# Minibinder mutations against signal recognition particle 19 kDa protein

The target is the signal recognition particle 19 kDa protein of Methanococcus voltae.

Target sequence: MTNKEFVIWPAYFDVQNSRSKGRKLNKEFCTRNVKLKEIVSAVKKLGYSYEQVNSKAYPKEPWENNGYVKVKIENSENSTIGKYELLLQIGKQLCA

Starting binder: SEAERLRREILRLLRRARRILRRKGLSMSFYRKVLRSFYNNVYDQSVEFIRHFAEFVRDWIEMLEKMPGGSHEHHQ

Every structure and binding effect described here is predicted by computation rather than measured.

## F30Y

The complex with the F30Y binder is likely looser than with the starting design, our first reference. In helix 2, binder F30 rests against target K21 and G22. Tyrosine adds a hydroxyl that may fit poorly there, but the variant cannot be placed reliably enough to tell.

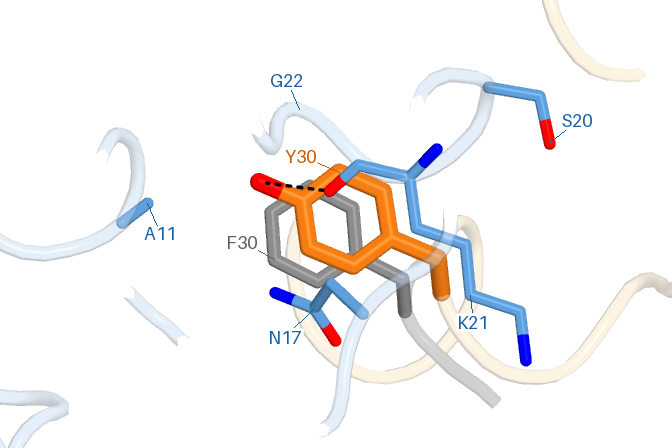
F30Y near target K21 and G22, with the old side chain gray, the new one orange and target residues blue. In every panel, a dashed line is a polar contact in that particular model; the text follows the consensus of the predictions, so the two can differ.

## M63F and L64P

This variant's predicted affinity decreases. In helix 3, binder M63 and L64 touch target R19 and S20, respectively; their replacements have no dependable placement. Proline may disrupt the helix, though the bulkier phenylalanine could also be responsible.

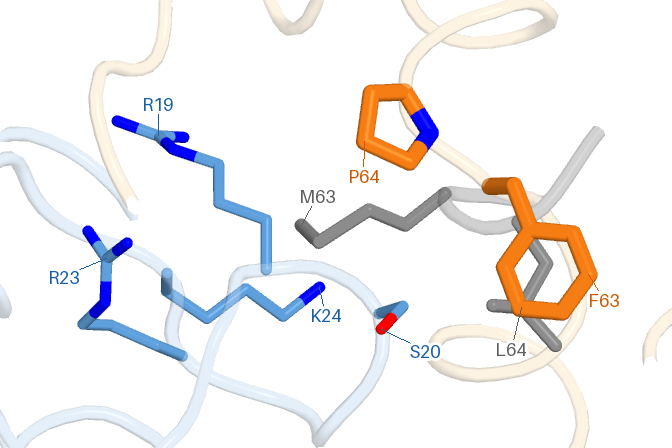
M63F and L64P, overlaid on the reference pose, near target R19 and S20.

## F53M

As far as binding goes, F53M is predicted to be detrimental. Binder F53, in helix 3, lies against target W9. The new pose is uncertain, but a flexible methionine plausibly matches tryptophan's flat surface less well than a ring does.

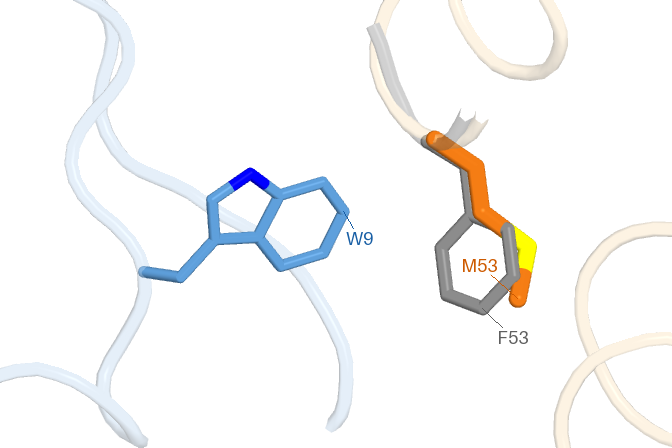
F53M beside target W9.

## S29Y

The binder bearing S29Y likely forms a looser complex than the reference. Its original S29, in helix 2, hydrogen-bonds to target K21. Tyrosine holds its hydroxyl much farther out and may not reproduce that bond, although no reliable pose emerges to check this.

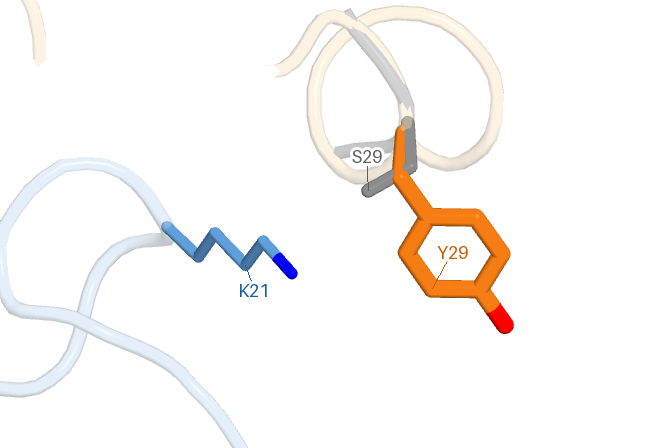
S29Y, overlaid on the reference pose, beside target K21.

## M63I

The M63I variant's computed affinity falls, and its docking is uncertain. The contact between binder M63 and target R19 may suit a flexible, unbranched side chain, which neither isoleucine nor the earlier phenylalanine provides.

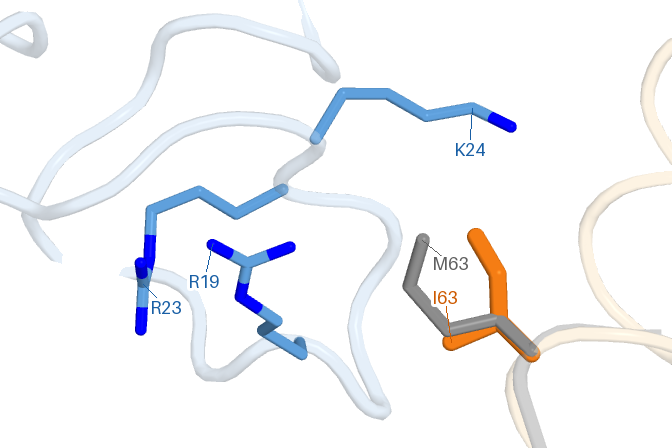
M63I, overlaid on the reference pose, near target R19, R23 and K24.

## W60Q

For binding, W60Q is predicted to be beneficial. In helix 3, binder W60 hydrogen-bonds to the backbone of target S20. Glutamine keeps that bond and adds bonds to the target's R19 backbone and K24, while binder S29 loses its bond to target K21. An amide both donates and accepts hydrogen bonds, which may suit this polar loop in this pose. The variant becomes the reference.

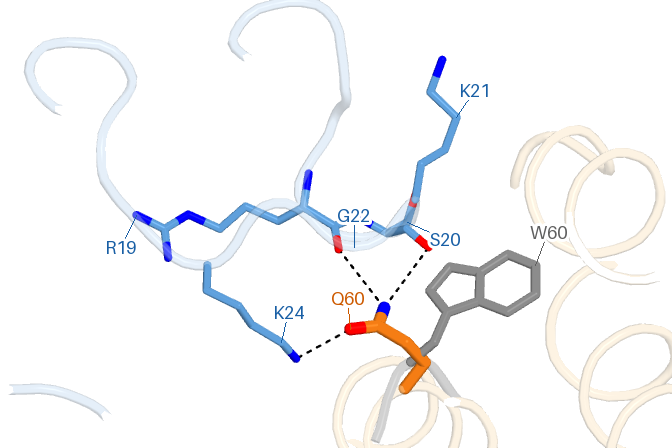
W60Q beside target R19, S20 and K24.

## F30W, N41M and F53Y

The complex bearing these mutations is likely tighter than the reference. In helix 2, binder M41 keeps the asparagine's backbone bond to target S55 and its contact with N66, and also reaches target A57, Y58, P59 and E64. Binder Y53 stays against target W9, whereas W30 gives up target K21 without finding a steady partner. Elsewhere, binder D59 gains a salt bridge to target K83.

Methionine's broader packing is an attractive explanation, but the mutations are not tested separately. All three carry forward in the new reference.

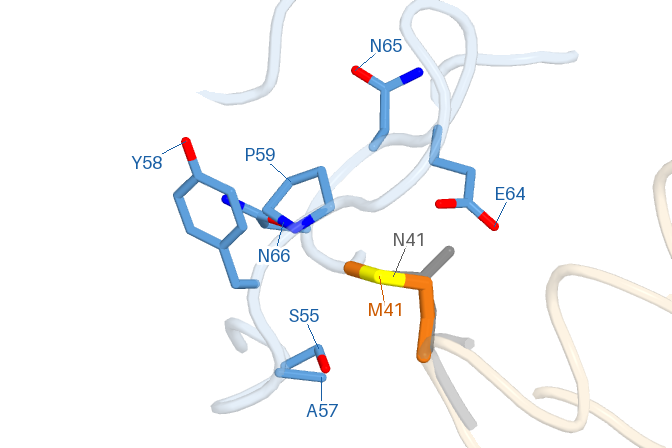
N41M among target S55, A57, Y58, P59, E64 and N66.

## M41G

The M41G variant's predicted affinity drops sharply. Glycine preserves the backbone bond to target S55 but loses all of methionine's packing. Binder Q45 gains contact with target K56, while the salt bridges from binder R36 and D59 to target E61 and K83 disappear. The methionine side chain therefore appears important, though glycine may also destabilize helix 2.

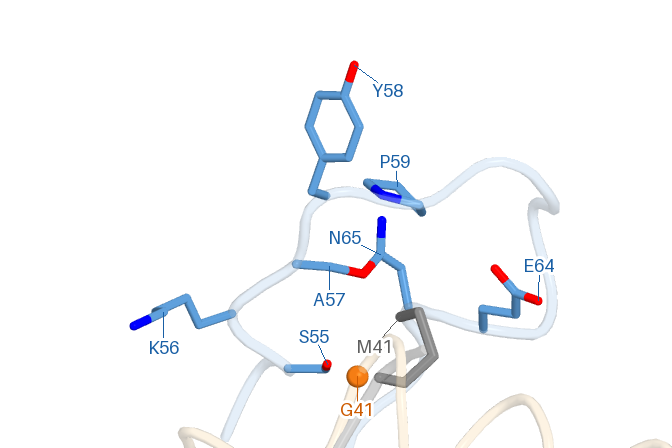
M41G near target S55, A57, Y58 and P59.

## K33R, R36N and F56Q

Where binding is concerned, this combination is predicted to be strongly detrimental. In the reference, binder K33 and R36 in helix 2 lean on target W63, R36 forms a salt bridge with target E61, and F56 in helix 3 covers target W9 and Y12. The variant has no trustworthy pose. Removing either the charge at 36 or the ring at 56 could be costly, and the contribution of K33R is unknown.

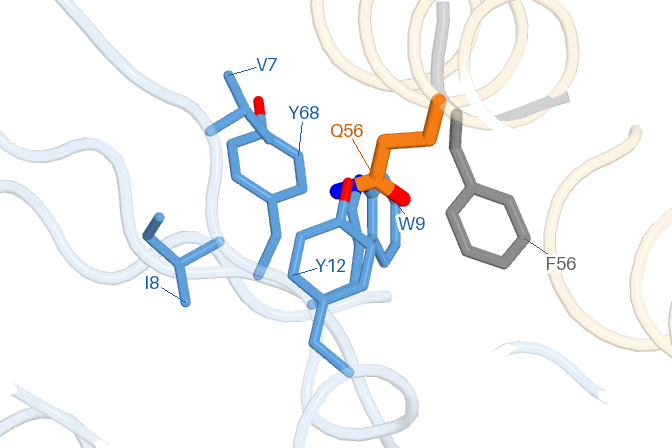
F56Q, overlaid on the reference pose, near target W9 and Y12.

## N40R, M41H and Y53M

This binder likely forms a much looser complex than the reference, and its placement is unresolved. Binder N40, in helix 2, touches target K60 and hydrogen-bonds to E64; arginine might be repelled by that lysine. Histidine may not reproduce binder M41's packing, and Y53M again removes the ring facing target W9. Any of these could contribute.

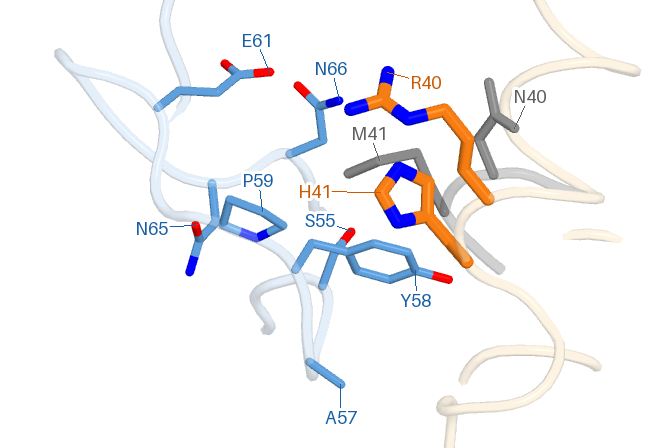
M41H and N40R near target A57, Y58, P59 and E61.

## E48D, F56H and L64A

This variant's modelled affinity decreases. In helix 3, binder E48 forms a salt bridge with target K70; the shorter aspartate loses it and only grazes target Y68. Binder H56 still meets target W9 and Y12, but with a more polar ring. Binder L64 has no steady partner in the reference, and alanine just brushes target S20.

Binder R36 also loses packing against target E61, and D59 its bridge to target K83. The lost charge pairs may matter, but no single mutation can be blamed.

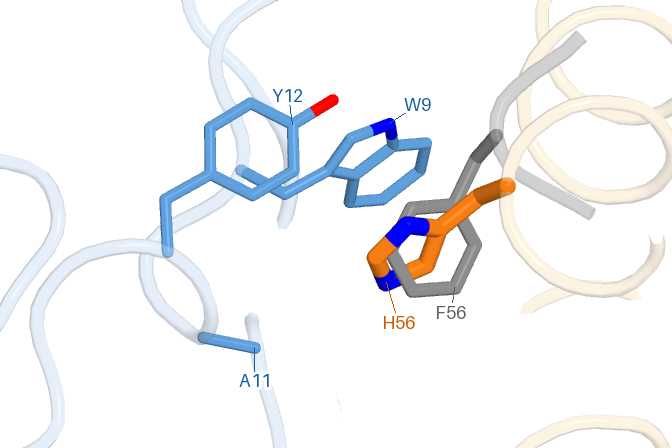
F56H beside target W9, A11 and Y12.

## E48K, H52N and Y53W

In binding terms, these mutations are predicted to be highly detrimental, and the pose is indeterminate. E48K places a positive charge where the binder paired with target K70. H52N removes a helix 3 ring that rests on target V7 and Y68, while Y53W enlarges the ring beside target W9. Repulsion, lost packing and crowding are all plausible.

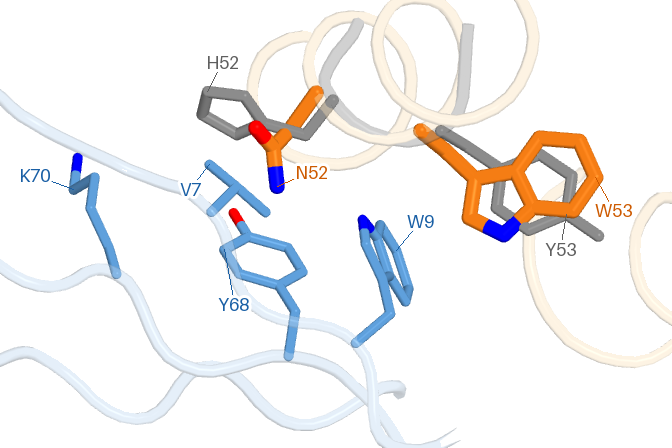
H52N and Y53W, overlaid on the reference pose, near target V7, W9 and Y68.

## K33H

The complex with the K33H binder is likely looser than the reference. Both lysine and histidine touch target W63, so the contacts do not explain the difference. Lysine's positive charge may interact better with the aromatic ring than a mostly neutral histidine does.

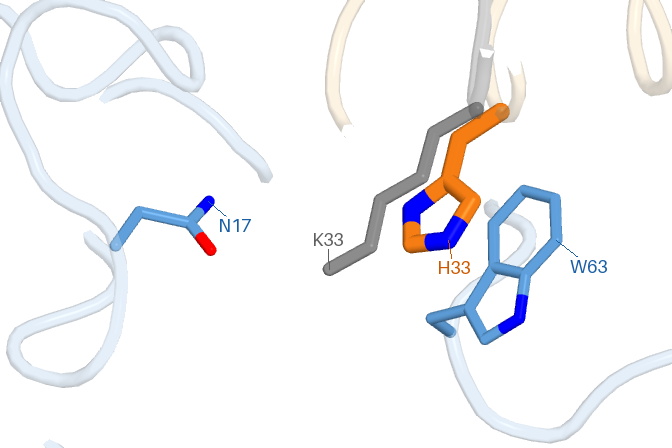
K33H near target W63 and N17.

## E48Y and F49L

This variant's expected affinity falls steeply, and no reliable binding arrangement emerges. In helix 3, binder F49 nestles among target W9, V53, S55, G67 and Y68. Leucine may fill that space less well, while tyrosine at 48 cannot form the salt bridge with target K70. Their effects cannot be separated.

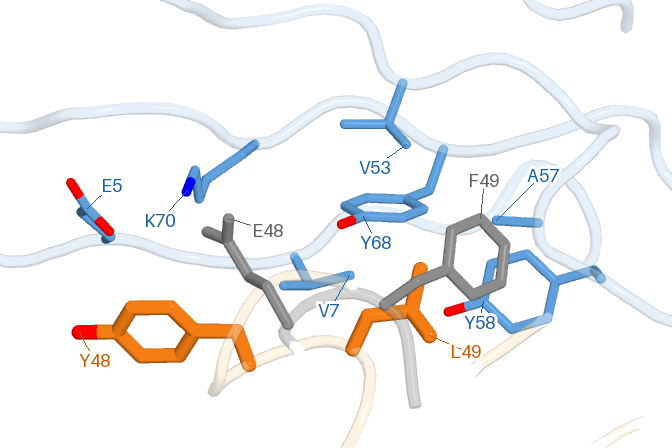
F49L and E48Y near target V7, V53, Y68 and K70.

## Q45W and F49Y

As far as binding goes, this pair is predicted to be detrimental. In a binder loop, W45 keeps glutamine's contact with target S55 but loses its hydrogen bond to the K56 backbone. Binder Y49 retains phenylalanine's partners and adds a bond to the backbone of target G67.

Meanwhile, binder M41 loses its bond to target S55 and contact with P59, and R36 loses packing against target E61. A new hydrogen bond apparently need not offset disturbances nearby.

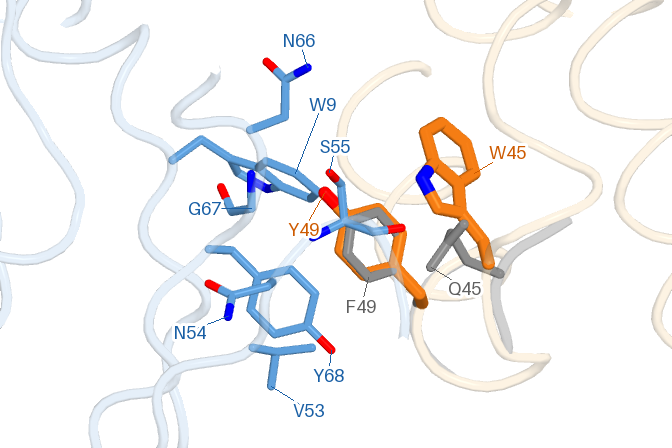
F49Y and Q45W near target W9, S55, G67 and Y68.

## N40D and Q60W

The complex bearing N40D and Q60W is likely much tighter than the reference, and the pose shifts. Binder Q60 no longer has a steady partner in the reference, whereas the restored tryptophan lies against target V15. Binder F56 also reaches V15, and W30 gains contact with target D14.

Binder D40 still touches target K60 but trades its hydrogen bond with target E64 for a close approach between like charges. Attraction to the lysine and new hydrophobic packing may outweigh that repulsion, though neither mutation is isolated. Set beside W60Q, this suggests that the preferred residue depends on its neighbors and the pose. Both mutations are kept.

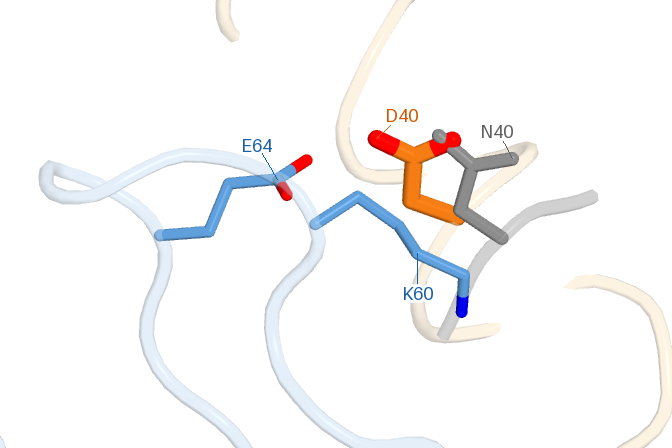
N40D beside target K60 and E64.

## The resulting design

This last variant is the best overall, with a confidently modelled interface and far stronger predicted binding than the start. Its net mutations are F30W, N40D, N41M and F53Y.

Final binder: SEAERLRREILRLLRRARRILRRKGLSMSWYRKVLRSFYDMVYDQSVEFIRHYAEFVRDWIEMLEKMPGGSHEHHQ

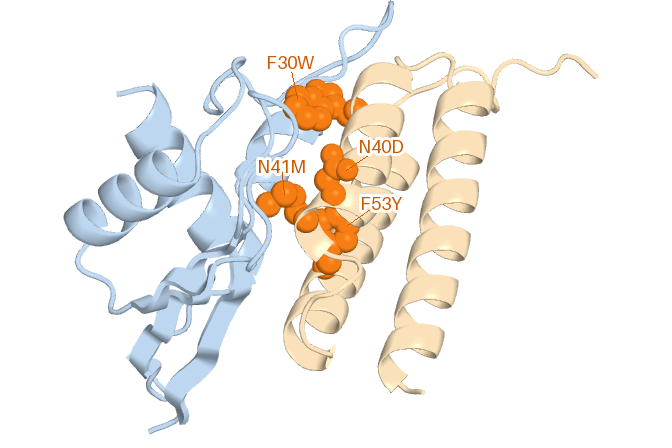
The final complex, with the target pale blue, the binder pale orange and side chains that differ from the start as orange spheres.

## What this target wants from a binder

The predictions favor a row of rings along helix 3: binder F49, H52, Y53 and F56 around target W9 and its neighbors, with W60 joining helix 2's W30 against target V15. They also favor a long hydrophobic side chain at binder 41, lying along target A57 to P59, and a glutamine at 45 that hydrogen-bonds to target S55 and K56.

Around this packing, the favored designs pair binder R36, E48 and D59 with target E61, K70 and K83, respectively, and keep binder K33 against target W63. Aspartate at 40 is supported only together with W60.

The predictions argue against stripping the side chain from 41, replacing the ring at 53 with methionine, or putting histidine at 33. More tentatively, since the evidence comes from combined mutations, they discourage shortening or removing the acid at 48, losing the charge at 36, making 56 more polar and placing proline in helix 3.